# Reading a nanobody's interface with a Zixibacteria tail protein

The starting design is a 125-residue nanobody that sets all three CDRs against a loop-rich surface of its target, a tail protein from a candidate division Zixibacteria bacterium. All structures and outcomes here are computed, and none has been checked by experiment.

Target, possibly one domain of the protein: MASNTILIGGSPEKQEYTCSEAITPGMLCEPGATANTMKKHATAGGAAAAIVAFEDELQGNEITDAYSANNKGIFLHCKPGDRLYMLLANGENAAWGAKLESNGDGYLRVVDADTSAGTVIPGSIRFWNCGAAVDLSDSSGADPSTYRIYVEVM

Starting nanobody: QVQLVESGGGSVQAGGSLRLSCAASGYTLSIRTYGWFRQAPGKEREGVAALLVKSGKTYYADSVKGRFTVSLDNAKNTVYLQMNSLKPEDTALYYCAADERNLHPPLDPDEYDYWGQGTQVTVSA

Here is the predicted structure of the unmutated complex.
Amino acid sequence: MASNTILIGGSPEKQEYTCSEAITPGMLCEPGATANTMKKHATAGGAAAAIVAFEDELQGNEITDAYSANNKGIFLHCKPGDRLYMLLANGENAAWGAKLESNGDGYLRVVDADTSAGTVIPGSIRFWNCGAAVDLSDSSGADPSTYRIYVEVM
Amino acid sequence: QVQLVESGGGSVQAGGSLRLSCAASGYTLSIRTYGWFRQAPGKEREGVAALLVKSGKTYYADSVKGRFTVSLDNAKNTVYLQMNSLKPEDTALYYCAADERNLHPPLDPDEYDYWGQGTQVTVSA
Repeated sequence: MASNTILIGGSPEKQEYTCSEAITPGMLCEPGATANTMKKHATAGGAAAAIVAFEDELQGNEITDAYSANNKGIFLHCKPGDRLYMLLANGENAAWGAKLESNGDGYLRVVDADTSAGTVIPGSIRFWNCGAAVDLSDSSGADPSTYRIYVEVM
Repeated sequence: QVQLVESGGGSVQAGGSLRLSCAASGYTLSIRTYGWFRQAPGKEREGVAALLVKSGKTYYADSVKGRFTVSLDNAKNTVYLQMNSLKPEDTALYYCAADERNLHPPLDPDEYDYWGQGTQVTVSA
């Protein structure tokens, strides 16, 4: 059974920001256009700080309960070695130790060294799969609505 | 900075087959999803088939499942749509689309950044 909380290990700083769009706990995030706002990290393969949406358990919310646009959300400012329960993009096959980058929608995807156009963008590889392998590349059945993966911040 | 060019459209009688091609050029190493879409006159553009580049995973609209097959030739940067057992209701302008993200769901035309000009498919009764 999966974790019921985003923070698995470590002591990241928790901060409250206004969500500029709907954000699900476990998504990779970045500053929005307006001061004190957050949005989903929007650039596939782009540089990212380890900022991760966290559940508001004090309001009775779970990791599956998205924050609505214009509402306050809780975010983790993570450090190397912190461990989190984040989201993996559809179609990915993440082995133990696989390095992960932004999919451009708050989800993570596996860094593919074989098809890189050249130099990896500095700061783009922020996480690695520190849990069991997760294979979302199987074409059998309907896709699950949400995929979670245990990661460690690099 | 990706260009998509469709070809292979034409006229065919019901029950026939056609194969559409979509040649991708430019910054193609960044593409993670290809999709085929179609639009009949007076109707909205709808998803037909899609392929995730890395996994090879494919998706199909219910109306074409079992009749159409999407495939990718990595060496040529070319996506194909094999259309078998064609019906008059398959008549439409067919578009190739591409995106830099792994899309979920991959049959939503509003999610795609890059589009071809389209190729006409006409299926006569």

Numbering runs sequentially along each chain, without an antibody scheme. CDR1 reaches the target's Glu101, Arg109 and Ala117. CDR2 covers Asn90, Gly91 and the loop from Ser137 to Asp143, while CDR3 also meets Asn90, along with Glu92, Asn103, Gly104 and Arg109. Each variant is made from, and compared with, the best design so far, called the baseline.

## Lysine 57 to glycine, arginine 101 to alanine

In CDR2, Lys57 forms a salt bridge with the target's Asp143 and lies against Asp138 and Ser139. In CDR3, Arg101 rests on target Asn103 and Gly104. Cutting both back is predicted to destabilize the complex severely. No reliable pose remains, plausibly because two long side chains and their contacts disappear together.

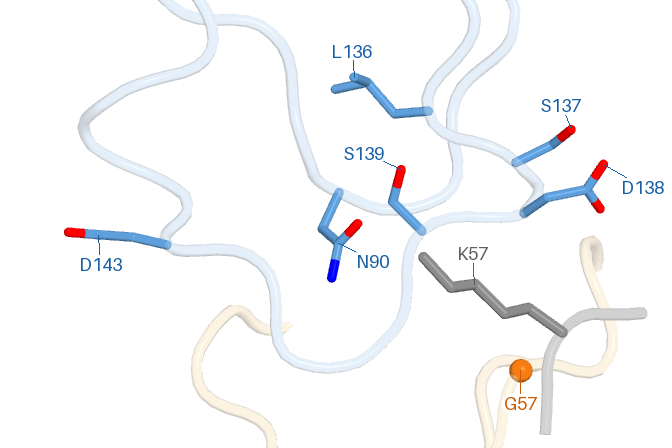
Lysine 57 to glycine, with the old residue gray, the new one orange and target residues, including Asp138, Ser139 and Asp143, blue. Each close-up shows one of several predicted models, with close polar atoms joined by dashes; some don't hold up in repeat predictions, and the text doesn't count them.

## Tyrosine 59 to glycine, arginine 101 to valine

Tyr59 in CDR2 hydrogen-bonds to target Asn90 and Asp143, and is replaced along with Arg101, the partner of target Asn103 and Gly104. The variant ranks far lower and cannot be placed with confidence. Losing the ring may leave a gap, and valine may be too short to replace arginine.

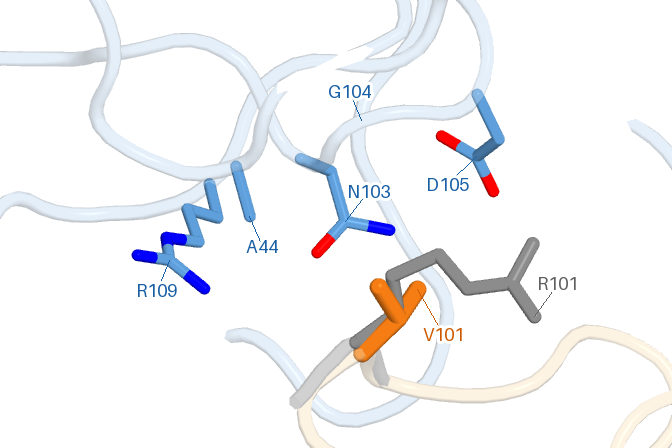
Arginine 101 to valine beside target Asn103, Gly104 and Asp105.

## Tyrosine 27 to histidine, lysine 54 to leucine

Tyr27 in CDR1 has no consistent target contact, whereas Lys54 in CDR2 touches target Asp112. By the model, this variant is much less likely to bind. Its pose is uncertain. Leucine would be a poor neighbor for a carboxylate, though an effect of histidine on CDR1's shape is also possible.

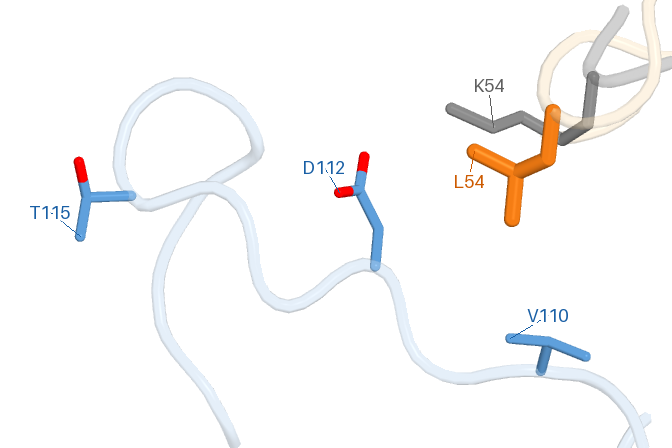
Lysine 54 to leucine near target Val110, Asp112 and Thr115.

## Arginine 32 to glutamate, leucine 52 to tyrosine

Arg32 in CDR1 pairs with target Glu101 while lying against the like-charged Arg109. Leu52 in CDR2 rests on target Asn90. A far weaker binder is expected, with no dependable pose. Glutamate might suit Arg109 but could repel Glu101, and tyrosine may crowd Asn90.

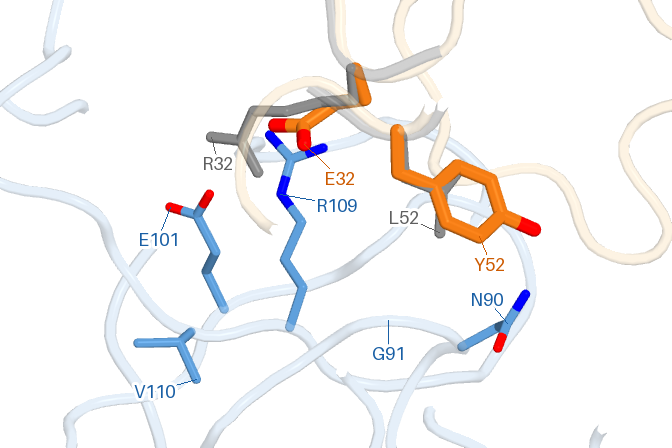
Arginine 32 to glutamate and leucine 52 to tyrosine, overlaid on the baseline pose near target Asn90, Glu101 and Arg109.

## Arginine 32 to lysine, asparagine 102 to threonine

Lysine keeps the charge that Arg32 presents to target Glu101. Threonine replaces CDR3's Asn102, which hydrogen-bonds to target Glu92, the Asn90 backbone and, through its own backbone, Asn103. The pair is predicted to bind much more weakly. No clear pose emerges, but threonine probably cannot reproduce the amide's bonding geometry.

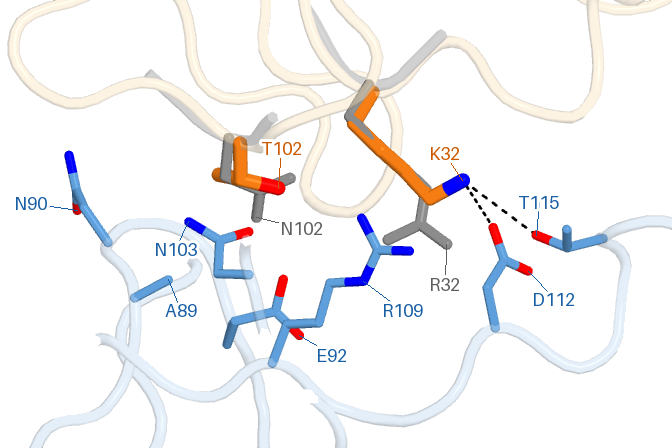
Asparagine 102 to threonine and arginine 32 to lysine, with target Asn90, Glu92, Asn103 and Arg109.

## Tyrosine 59 to lysine, asparagine 102 to histidine

Both original residues hydrogen-bond to target Asn90, with Tyr59 also reaching Asp143 and Asn102 reaching Glu92 and Asn103. This variant ranks far below the baseline, and its placement is unresolved. Lysine could in principle pair with Asp143, but disturbing two partners of Asn90 likely costs more.

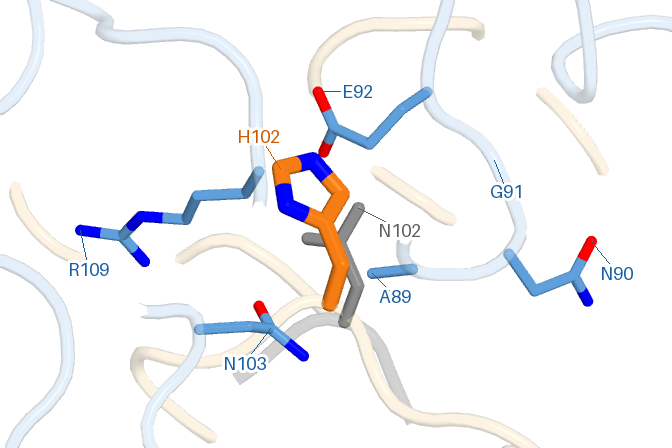
Asparagine 102 to histidine among target Asn90, Glu92 and Asn103.

## Leucine 52 to lysine, serine 55 to alanine

Leu52 covers target Asn90, and its CDR2 neighbor Ser55 sits against target Gly91 and Ser137. The substitutions are predicted to destabilize the complex greatly, leaving no trustworthy pose. Partly burying a lysine charge is one possible cause, though alanine's share cannot be separated.

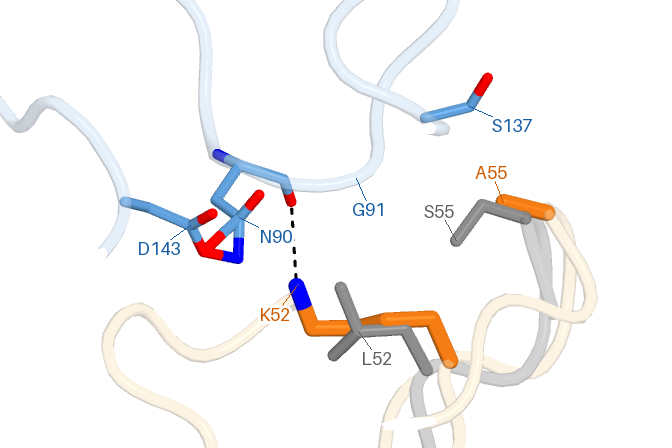
Serine 55 to alanine and leucine 52 to lysine near target Asn90, Gly91 and Ser137.

## Glutamate 100 to tryptophan, arginine 101 to tyrosine

The backbone of CDR3's Glu100 hydrogen-bonds to target Arg109, while Arg101 lies along target Asn103 and Gly104. With aromatics at both positions, the model finds binding far less likely. It settles on no pose, perhaps because adjacent bulky rings keep CDR3 from seating.

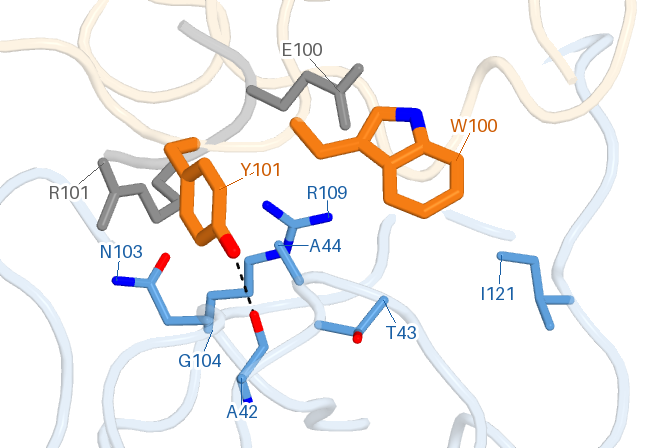
Arginine 101 to tyrosine and glutamate 100 to tryptophan, with target Asn103, Gly104 and Arg109.

## Glutamate 100 to aspartate, histidine 104 to methionine

Glu100, bonded through its backbone to target Arg109, is shortened, and CDR3's His104, which touches target Asn90, loses its ring. The variant ranks lower. Asp100 keeps the backbone bond and Met104 still meets Asn90, so the contacts do not explain the drop. Histidine may simply suit these polar surroundings better.

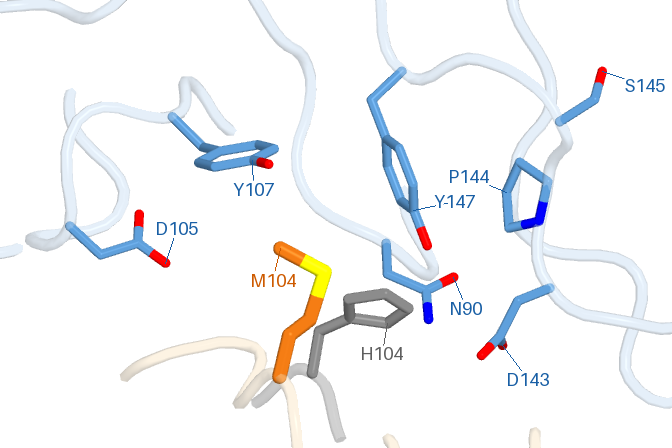
Histidine 104 to methionine near target Asn90, Asp105 and Tyr107.

## Leucine 29 to isoleucine, serine 55 to aspartate

Leu29 in CDR1 leans on target Ala117, and Ser55 fits against target Gly91 and Ser137. Predicted binding is much weaker, without a credible pose. The new carboxylate is a reasonable suspect, since the target loop beside it already carries Asp138 and Asp143.

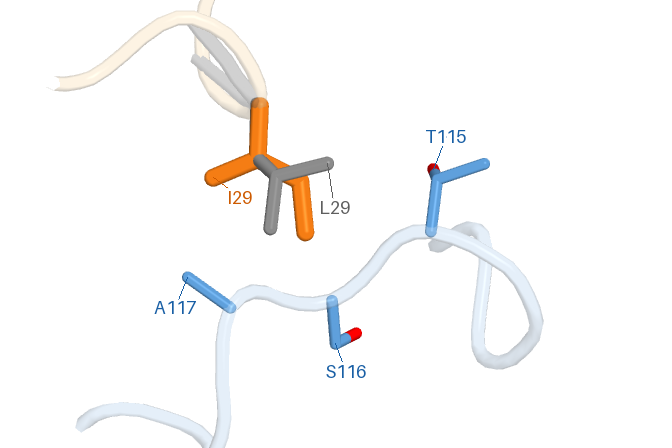
Leucine 29 to isoleucine, overlaid on the baseline pose beside target Thr115, Ser116 and Ala117.

## Arginine 101 to glutamine, leucine 103 to threonine

In CDR3, Arg101 contacts target Asn103 and Gly104, while Leu103 only grazes target Asn90. The result is expected to be a much weaker binder, and its position is poorly defined. Glutamine gives up arginine's reach and charge near target Asp105, which may matter, and branched threonine could reshape the loop.

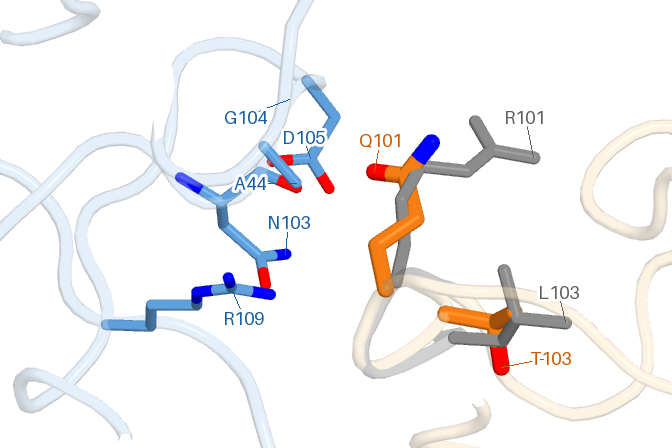
Arginine 101 to glutamine and leucine 103 to threonine, with target Asn103, Gly104 and Asp105.

## Leucine 29 to methionine, arginine 32 to tyrosine

Both substitutions fall in CDR1, where Leu29 meets target Ala117 and Arg32 meets target Glu101 and Arg109. The ranking falls steeply. There is no secure pose to inspect, but a rigid neutral ring may fit poorly among these charged target residues.

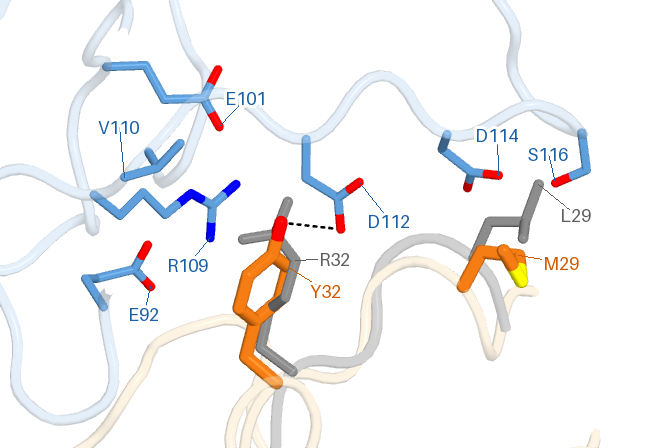
Arginine 32 to tyrosine and leucine 29 to methionine near target Glu101, Arg109 and Ser116.

## Leucine 52 to valine, tyrosine 59 to alanine

Two CDR2 side chains shrink here: Leu52, against target Asn90, and Tyr59, bonded to target Asn90 and Asp143. The complex is predicted to be far less stable, with no convincing arrangement. Both smaller residues probably fall short of Asn90.

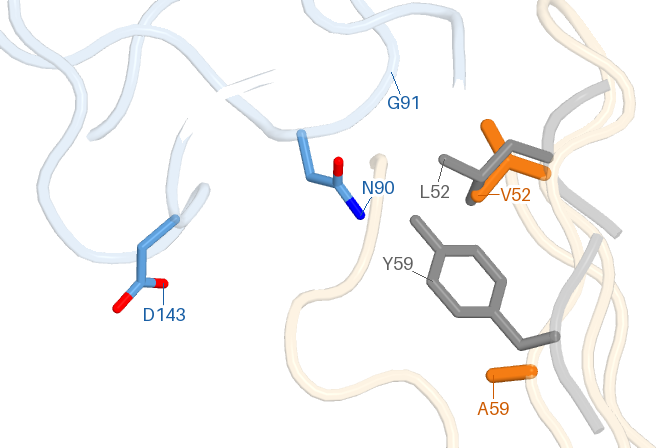
Tyrosine 59 to alanine and leucine 52 to valine around target Asn90, Gly91 and Asp143.

## Serine 55 to asparagine, asparagine 102 to serine

Ser55 grows beside target Gly91 and Ser137, while Asn102, bonded to target Asn90, Glu92 and Asn103, gets shorter. Binding becomes much less likely by the model, which offers no firm pose. As with threonine, a hydroxyl at 102 may be unable to bridge the amide's partners.

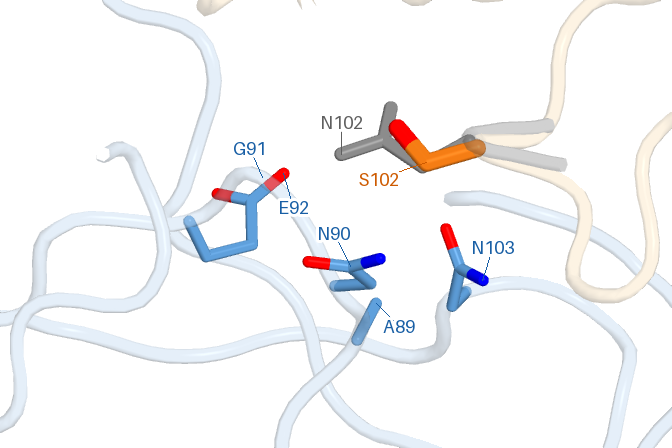
Asparagine 102 to serine beside target Asn90, Glu92 and Asn103.

## Leucine 29 to serine, serine 30 to arginine

In CDR1, Leu29 rests on target Ala117, and Ser30 makes no lasting contact. This variant is predicted to bind more tightly and becomes the baseline, carrying both substitutions forward.

Ser29 only brushes target Ser116 and Ala117, but Arg30 now hydrogen-bonds to the backbone of target Ala44. In CDR2, Lys57 gains contact with target Ser137. Arginine's length probably supplies a new anchor that outweighs the reduced hydrophobic contact, although neither substitution is tested alone.

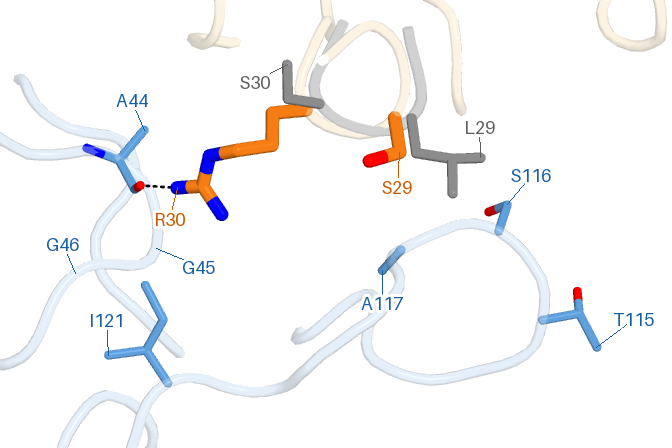
Leucine 29 to serine and serine 30 to arginine, with target Ala44, Ser116 and Ala117.

## Leucine 103 to histidine, proline 105 to glutamate

These CDR3 residues contribute little directly: Leu103 skims target Asn90, and Pro105 has no regular partner. Replacing them is predicted to stabilize the complex, and both substitutions join the baseline.

His103 hydrogen-bonds through its backbone to target Asn90, while Glu105 still finds no steady partner. Elsewhere, the binder's Arg101 gains hydrogen bonds to the target backbone at Ala42 and Gly104, and His104 settles against target Ala89. Tyr59 loses its hold on target Asp143. The spread of changes suggests that CDR3 seats differently, perhaps because removing proline frees its backbone, perhaps because polar residues suit these positions.

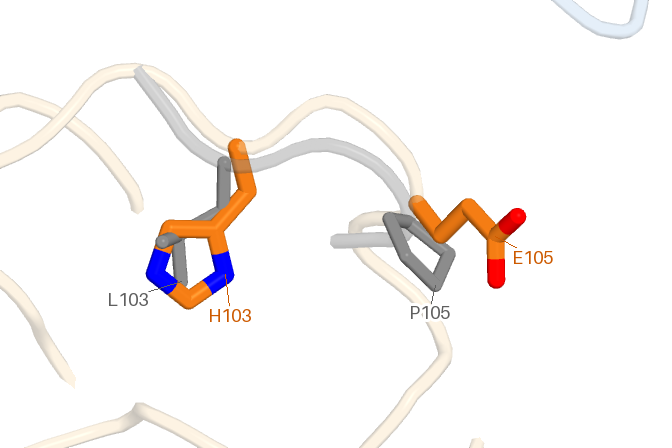
Leucine 103 to histidine and proline 105 to glutamate, with no target residue near enough to draw.

## Serine 55 to proline, glutamate 100 to aspartate

The binder's Ser55 touches target Gly91 and Ser137, and its Glu100 backbone bonds to target Arg109. The variant ranks about level with the baseline, and neither substitution is kept.

Pro55 and Asp100 preserve those contacts. Arg32 gains a salt bridge to target Glu92 while Lys57 loses a hydrogen bond to target Asn90, changes that may offset each other. The serine hydroxyl thus looks dispensable. Tolerance of Asp100 also hints that methionine 104 caused the earlier drop, though the backgrounds differ.

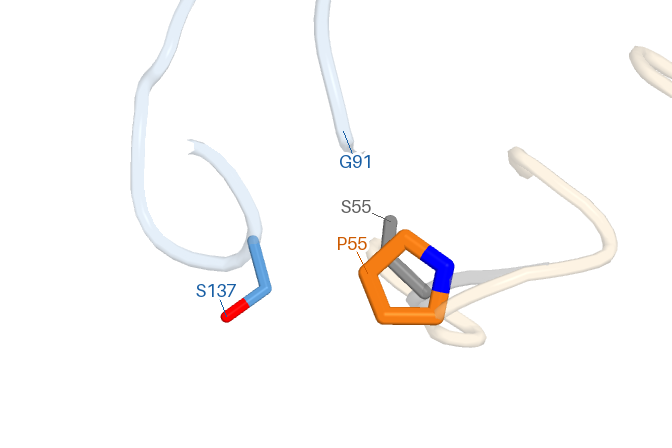
Serine 55 to proline against target Gly91 and Ser137.

## Arginine 32 to lysine, arginine 101 to proline

In this baseline, Arg32 sits near target Arg109 without its original salt bridge. Arg101 bonds to the target backbone at Ala42 and Gly104 and lies along Asn103. A far weaker binder is expected, so the baseline stands. No pose is well supported. Proline cannot donate arginine's hydrogen bonds and may kink CDR3, though lysine 32 could contribute too.

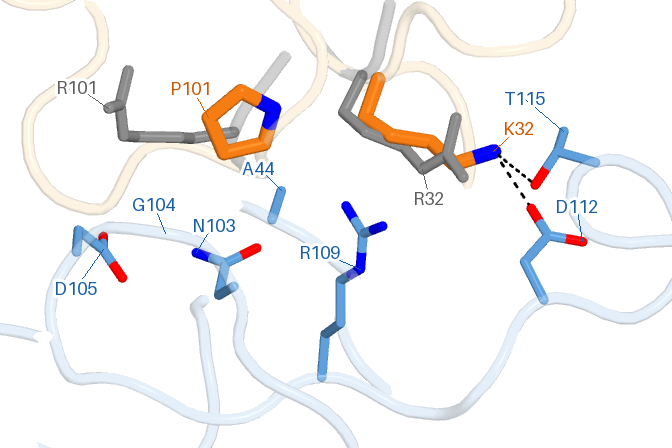
Arginine 101 to proline and arginine 32 to lysine near target Asn103, Gly104 and Arg109.

## The final design and what the target favors

The best design combines leucine 29 to serine, serine 30 to arginine, leucine 103 to histidine and proline 105 to glutamate. It ranks far higher than the start, and its interface is predicted with confidence.

Final nanobody: QVQLVESGGGSVQAGGSLRLSCAASGYTSRIRTYGWFRQAPGKEREGVAALLVKSGKTYYADSVKGRFTVSLDNAKNTVYLQMNSLKPEDTALYYCAADERNHHEPLDPDEYDYWGQGTQVTVSA

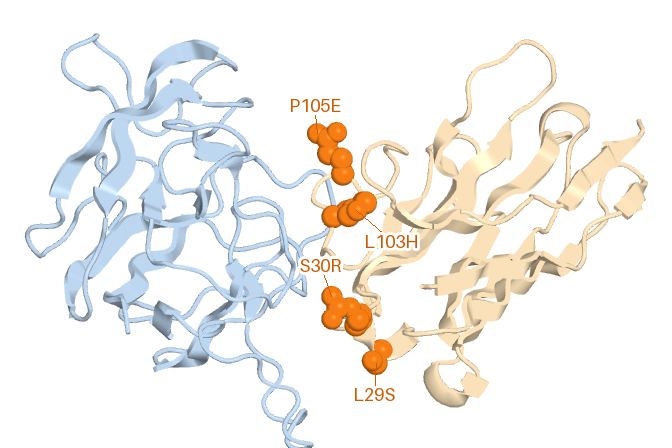
The final complex, with the target pale blue, the binder pale orange and side chains changed from the start as orange spheres.

The predictions favor a largely polar interface built around target Asn90, which the binder's Leu52, Lys57, Tyr59, Asn102, His103 and His104 all contact. In CDR3, they favor a long hydrogen-bond donor, arginine, at 101 and an asparagine amide at 102. Histidine suits 104, where it finally touches target Ala89 and Tyr107 and bonds to Asp105. Position 100 holds target Arg109 through its backbone.

In CDR2, the preferred pattern is lysines at 54 and 57, paired with target Asp112 and Asp143, a medium hydrophobic residue at 52, tyrosine at 59 and a compact, uncharged residue at 55. Arg32 in CDR1 is best retained, although its final contacts do not show why.

The predictions disfavor removing these positive charges, shortening or swapping the main partners of Asn90, and putting an acid at 55 or aromatics at 100 and 101. Because substitutions come in pairs, each single-position preference is an inference. The predicted gains come from lightly engaged positions, 29 with 30 and 103 with 105, where polar replacements leave the central residues in place and bring new hydrogen bonds, mostly to the target's backbone.